This site poses a problem of mixed chemistry: its helices expose nonpolar side chains among glutamates, lysines and arginines, so a binder must cover greasy surface while accommodating both signs of charge. The target was an EscE/YscE/SsaE family type III secretion needle protein co-chaperone from Endozoicomonas, and the binder was a nanobody.

Target sequence: MKDQNTDNEKIHLSDLEDRLILDTQGELREEVLKELVEEAFRLKTARDKGLSPDEFETNDRMITALMAAAEVVDKTWNTHHKKH

Starting nanobody: QVQLVESGGGVVQPGRSLRLSCAASGSTSGIVVMGWYRQAPGKQRELVASISLTRGRTNYADSVKGRFTISRDNSKNTMYLQMNSLKPEDTAVYYCYALKFASSGNIGYLGEDYWGQGTQVTVSS

Residues are numbered sequentially along each chain, without an antibody numbering scheme. All structures and effects on binding were computed, judged from predicted interfaces rather than measured.

Initially, the binder's CDR3 covered the target's Leu33, Val37, Phe41 and Met67, while CDR2 faced Glu35, Glu38 and Arg42. Every mutation below was in the binder.

## Variant 1

R55D+L110F performed about level with the starting design in silico and was set aside. In CDR2, Arg55's salt bridge to the target's Glu35 gave way to an aspartate near the like-charged Glu38. In CDR3, Leu110 had only grazed the target's Val37 and Ala40, whereas phenylalanine rested against Met67. Better packing may have offset poorer electrostatics.

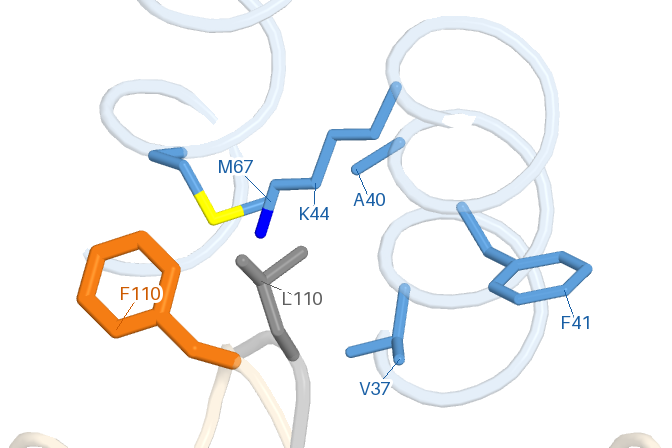
L110F, with the old side chain gray, the new one orange, and target residues including Val37, Ala40 and Met67 blue. Only one of the repeated predictions is pictured each time, with dashes for its possible hydrogen bonds; the description keeps to bonds found in a majority of the models.

## Variant 2

N106H+Y109W made no appreciable difference in silico, so the starting design remained the running best. Neither residue at CDR3 position 106 touched the target consistently. Tryptophan kept Tyr109's contact with the target's Met67 and added Ala40, but the broader ring brought no evident benefit.

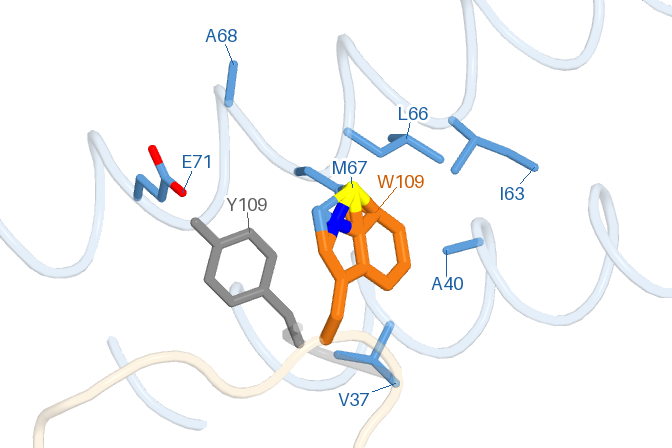
Y109W near target residues including Ala40 and Met67.

## Variant 3

T54K+I107V outperformed the running best in silico and replaced it. Thr54 in CDR2 had hydrogen-bonded to the target's Glu38; the longer, positive lysine formed salt bridges with Glu31 and Glu35. CDR3 position 107 had no stable contact before or after. Charge pairing was the likelier explanation, although neither mutation was tested alone.

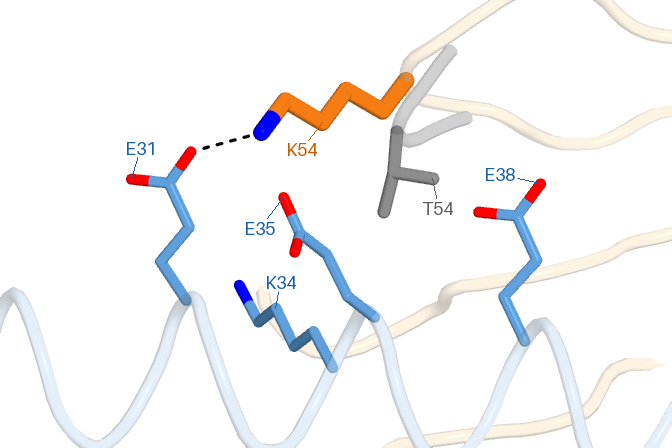
T54K beside the target's Glu31, Lys34, Glu35 and Glu38.

## Variant 4

L99R+L110P underperformed badly in silico, and the complex could not be modelled reliably. In the running best's CDR3, Leu99 lay against the target's Val37 and Phe41, and Leu110 against Ala40 and Met67. Arginine would bring charge into a nonpolar patch, while proline could distort the loop.

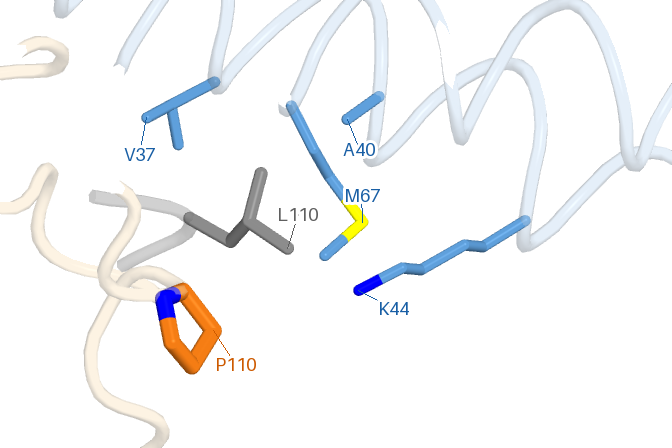
L110P laid onto the earlier design's pose, near the target's Val37, Ala40, Lys44 and Met67.

## Variant 5

V32K+Y97V also underperformed by a wide margin in silico, leaving its placement uncertain. Val32 in CDR1 had nestled against the target's Lys34 and Glu38, and Tyr97 in CDR3 against Phe41. Lysine may have crowded the first spot, and valine probably lacked the reach to replace an aromatic ring at the second.

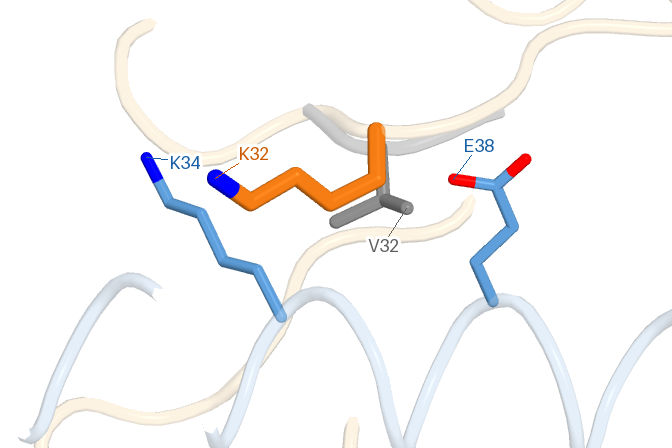
V32K laid onto the earlier design's pose, beside the target's Lys34 and Glu38.

## Variant 6

With S29Q+L99M, the design greatly underperformed the running best in silico. Glutamine lost the faint contact between CDR1's Ser29 and the target's Lys34, while methionine retained Leu99's partners, Val37 and Phe41. These small contact changes did not explain so large a drop.

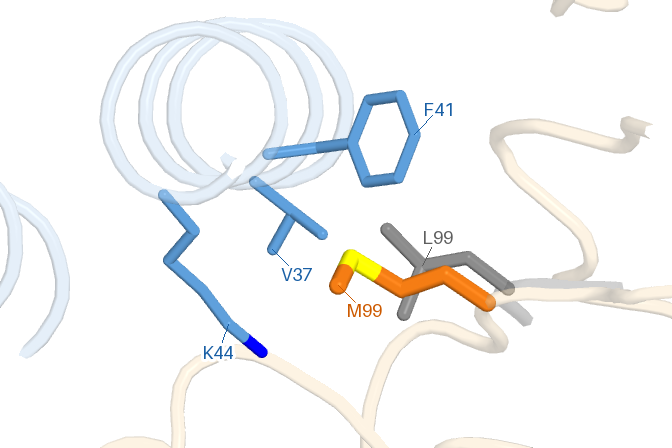
L99M near the target's Val37, Phe41 and Lys44.

## Variant 7

S50V+S52K underperformed severely in silico, yielding no dependable binding geometry. In CDR2, Ser50 had sat against the target's Phe41, and Ser52 had hydrogen-bonded to Glu38. Lysine beside a glutamate looks attractive, but these close contacts may have left little room for larger side chains.

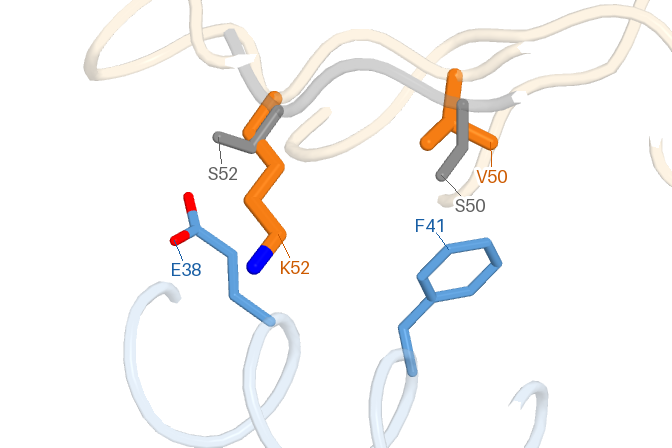
S52K and S50V with the target's Glu38 and Phe41.

## Variant 8

L99F+Y109L heavily underperformed in silico and could not be positioned with confidence. The binder's Tyr109 had no persistent contact in the running best, whereas Leu99 met the target's Val37 and Phe41. Arginine, methionine and phenylalanine at 99 had all accompanied large losses, suggesting that leucine's shape mattered, though each came with another mutation.

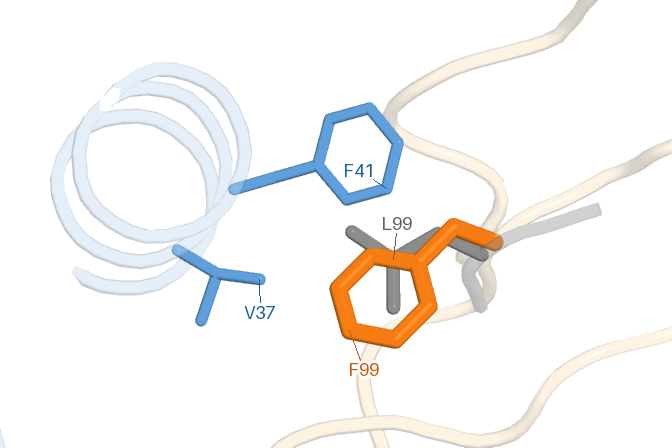
L99F beside the target's Val37 and Phe41.

## Variant 9

Y97V+G105Y markedly underperformed in silico, with no trustworthy model of the complex. As in variant 5, the binder lost the Tyr97 ring that met the target's Phe41. However, CDR3's Gly105 had only skimmed the target's Asp74, and a tyrosine there could also have clashed or restricted the loop.

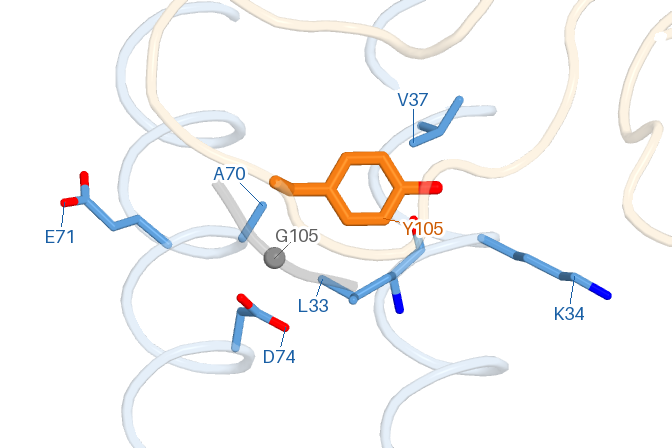
G105Y laid onto the earlier design's pose, near target residues including Ala70, Glu71 and Asp74.

## Variant 10

S52R+S104R underperformed sharply in silico, and its orientation was unresolved. A long cation again replaced the binder's Ser52, which had hydrogen-bonded to the target's Glu38, so crowding was again plausible. Ser104 in CDR3 had brushed the target's Arg29, which another arginine might repel.

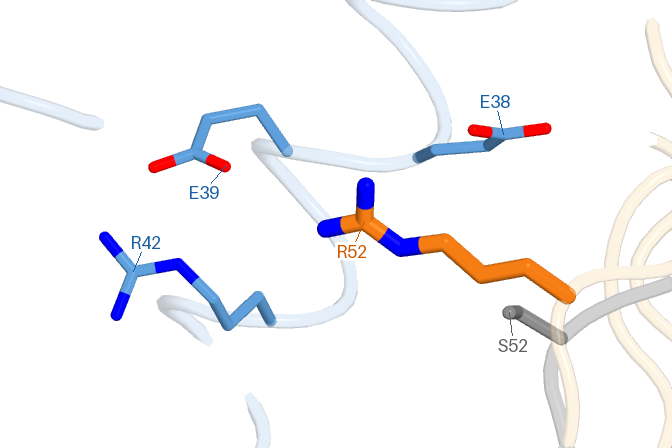
S52R near the target's Glu38, Glu39 and Arg42.

## Variant 11

V32I+G111L underperformed drastically in silico and gave no credible docking arrangement. The binder's Val32 had fitted against the target's Lys34 and Glu38, while Gly111 in CDR3 had lightly touched Val37. Both mutations added bulk, perhaps more than the interface could hold; losing glycine's flexibility was another possibility.

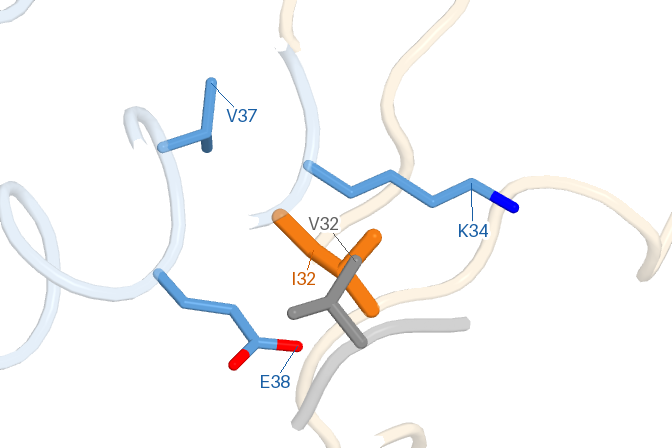
V32I among the target's Lys34, Val37 and Glu38.

## Variant 12

S29P+F101P roughly matched the running best in silico and was not kept. Pro29 lost serine's marginal contact with the target's Lys34. In CDR3, Phe101 had covered the target's Glu30, Leu33 and Lys34; proline covered Leu33, Lys34 and Val37, while the binder's Tyr109 and Leu110 gained contacts. An aromatic ring at 101 therefore seemed dispensable.

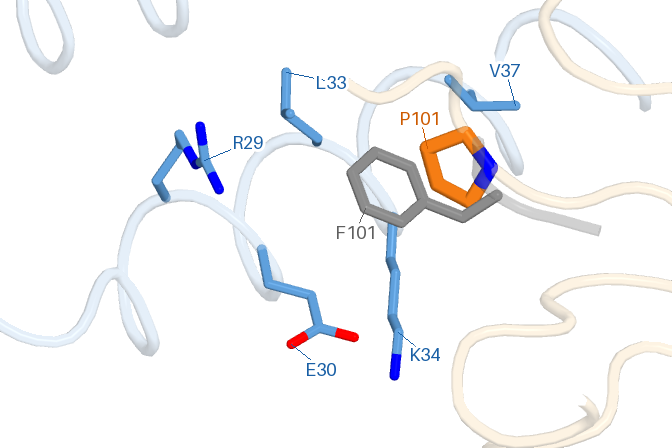
F101P near target residues including Glu30, Leu33, Lys34 and Val37.

## Variant 13

N59L+S104T underperformed the running best in silico. Asn59 in CDR2 had just reached the target's Thr45 and Lys49, whereas leucine leaned against Arg42. The binder's Thr104 lost serine's slight contact with the target's Arg29. A nonpolar side chain may have been a poor fit for the charged surroundings of position 59.

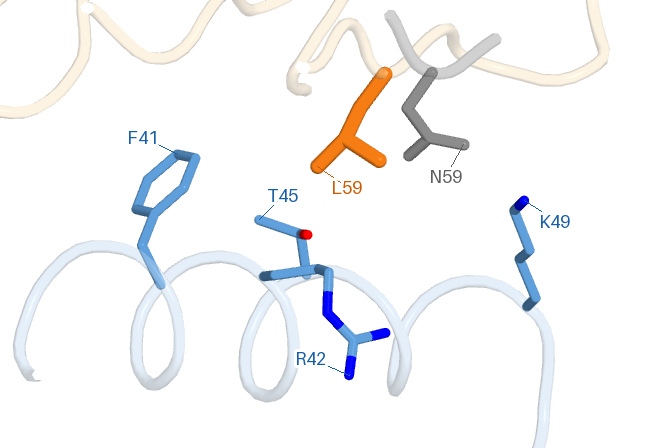
N59L near the target's Phe41, Arg42, Thr45 and Lys49.

## Variant 14

S50D+R57K left performance essentially unchanged in silico, and the running best stood. In CDR2, Asp50 preserved serine's contact with the target's Phe41 and added a salt bridge to Arg42. Lys57 made little contact with Arg42, possibly easing repulsion, but gave up arginine's salt bridge to Glu38. The binder's Arg55 also lost the target's Glu35, so gains and losses may have cancelled.

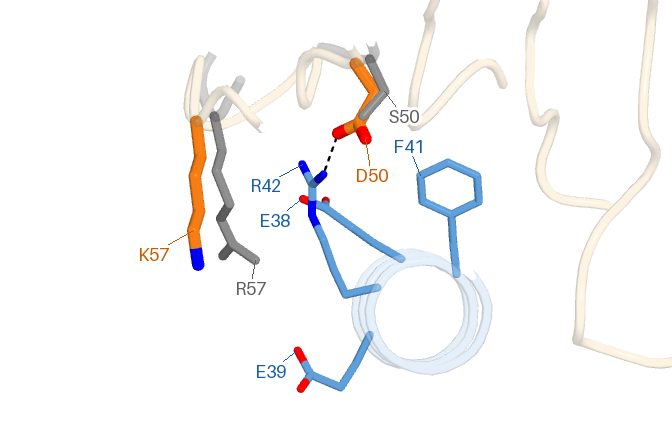
R57K and S50D near target residues including Glu38, Phe41 and Arg42.

## Variant 15

In silico, S104P+G105T underperformed the running best. In CDR3, Pro104 traded serine's light touch on the target's Arg29 for packing against Ala70, Glu71 and Asp74, while Thr105 lost glycine's weak contact with Asp74. Elsewhere, the binder's Ser50, Lys54 and Leu99 lost the target's Phe41, Glu35 and Val37, respectively. Reshaping the loop may have disturbed more valuable contacts.

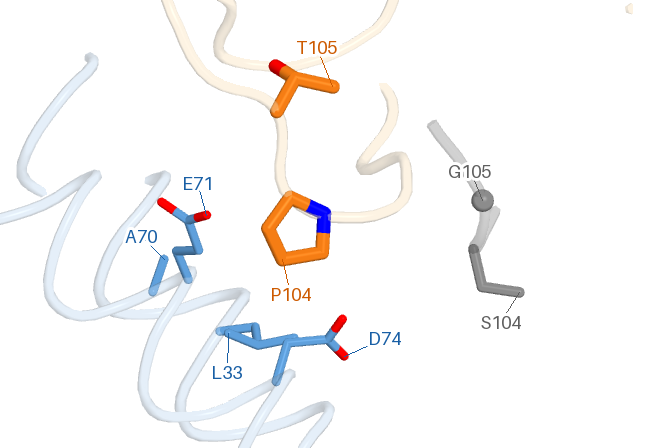
S104P and G105T, with the old binder laid onto the new pose, near the target's Leu33, Ala70, Glu71 and Asp74.

## Variant 16

L53V+Y109N outperformed the running best in silico and was carried forward. Neither residue at CDR2 position 53 engaged the target, and the binder's Asn109 only brushed the target's Lys44, where tyrosine had no lasting contact. The gains lay elsewhere: the binder's Val32 met the target's Val37, Arg55 formed a salt bridge with Glu38, and Ser103 made a backbone hydrogen bond with Arg29. The smaller side chains may have let the loops settle better.

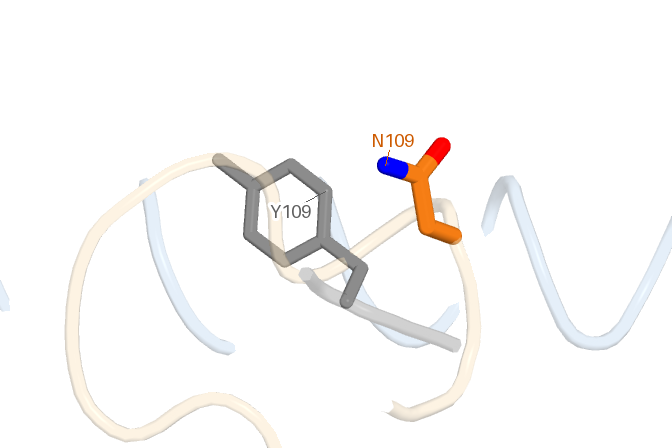
Y109N, with the old binder laid onto the new pose and no target residue close enough to draw.

## Variant 17

S29T+N106D underperformed the new running best by a large margin in silico. The binder's Ser29 now made a backbone hydrogen bond with the target's Lys34, which threonine reduced to a glancing contact. Position 106 remained unengaged, but the binder's Val32, Arg55 and Gly108 lost the target's Val37, Glu38 and Glu71, respectively. Either threonine's branching or aspartate's charge might have shifted the loops.

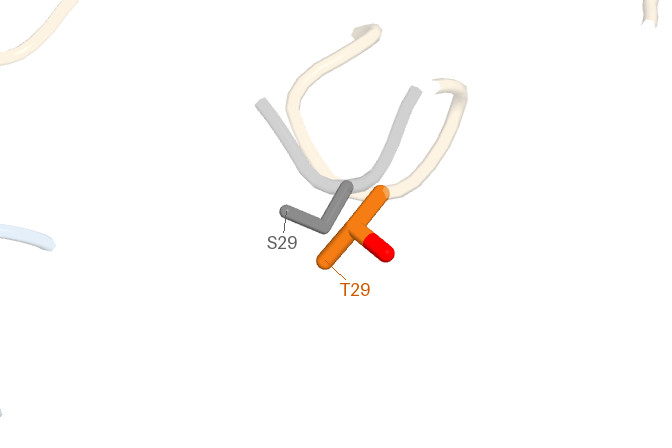
S29T, with no target residue close enough to draw.

## The final design

Variant 16 was the overall best, carrying L53V+T54K+I107V+Y109N. It far outperformed the starting design in silico, although its predicted interface was only moderately confident.

Final sequence: QVQLVESGGGVVQPGRSLRLSCAASGSTSGIVVMGWYRQAPGKQRELVASISVKRGRTNYADSVKGRFTISRDNSKNTMYLQMNSLKPEDTAVYYCYALKFASSGNVGNLGEDYWGQGTQVTVSS

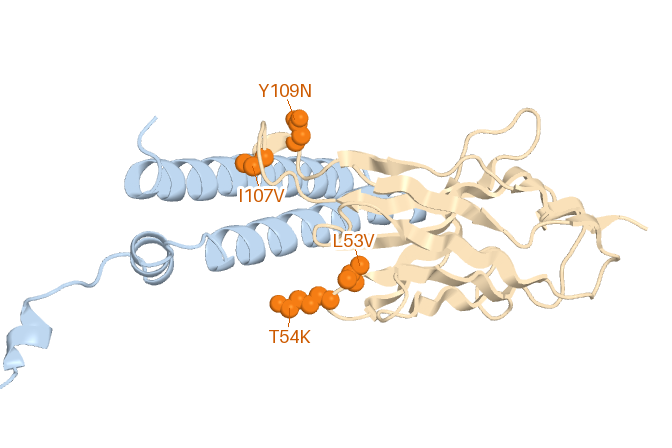
The final complex, with the target pale blue, the binder pale orange and side chains differing from the start as orange spheres.

## What the predictions favor

Because mutations came in pairs, preferences at single positions remain inferences. The predictions favored a snug nonpolar center, with the binder's Val32, Val33, aromatic Tyr97 and branched Leu99 covering the target's Val37 and Phe41. The binder's Val107 and Leu110 extended this cover toward the target's Leu33, Ala40 and Met67.

Along the target's acidic edge of Glu31, Glu35 and Glu38, the predictions favored long positive side chains at binder positions 54 and 55, but a small hydrogen-bonding serine at 52. Binder positions 101 and 109 did not appear to need aromatic rings.

The changes to avoid, on this computed evidence, were replacing the binder's Tyr97 or Leu99, enlarging positions 32, 52 or 111, and altering Ser104 or Gly105 in CDR3.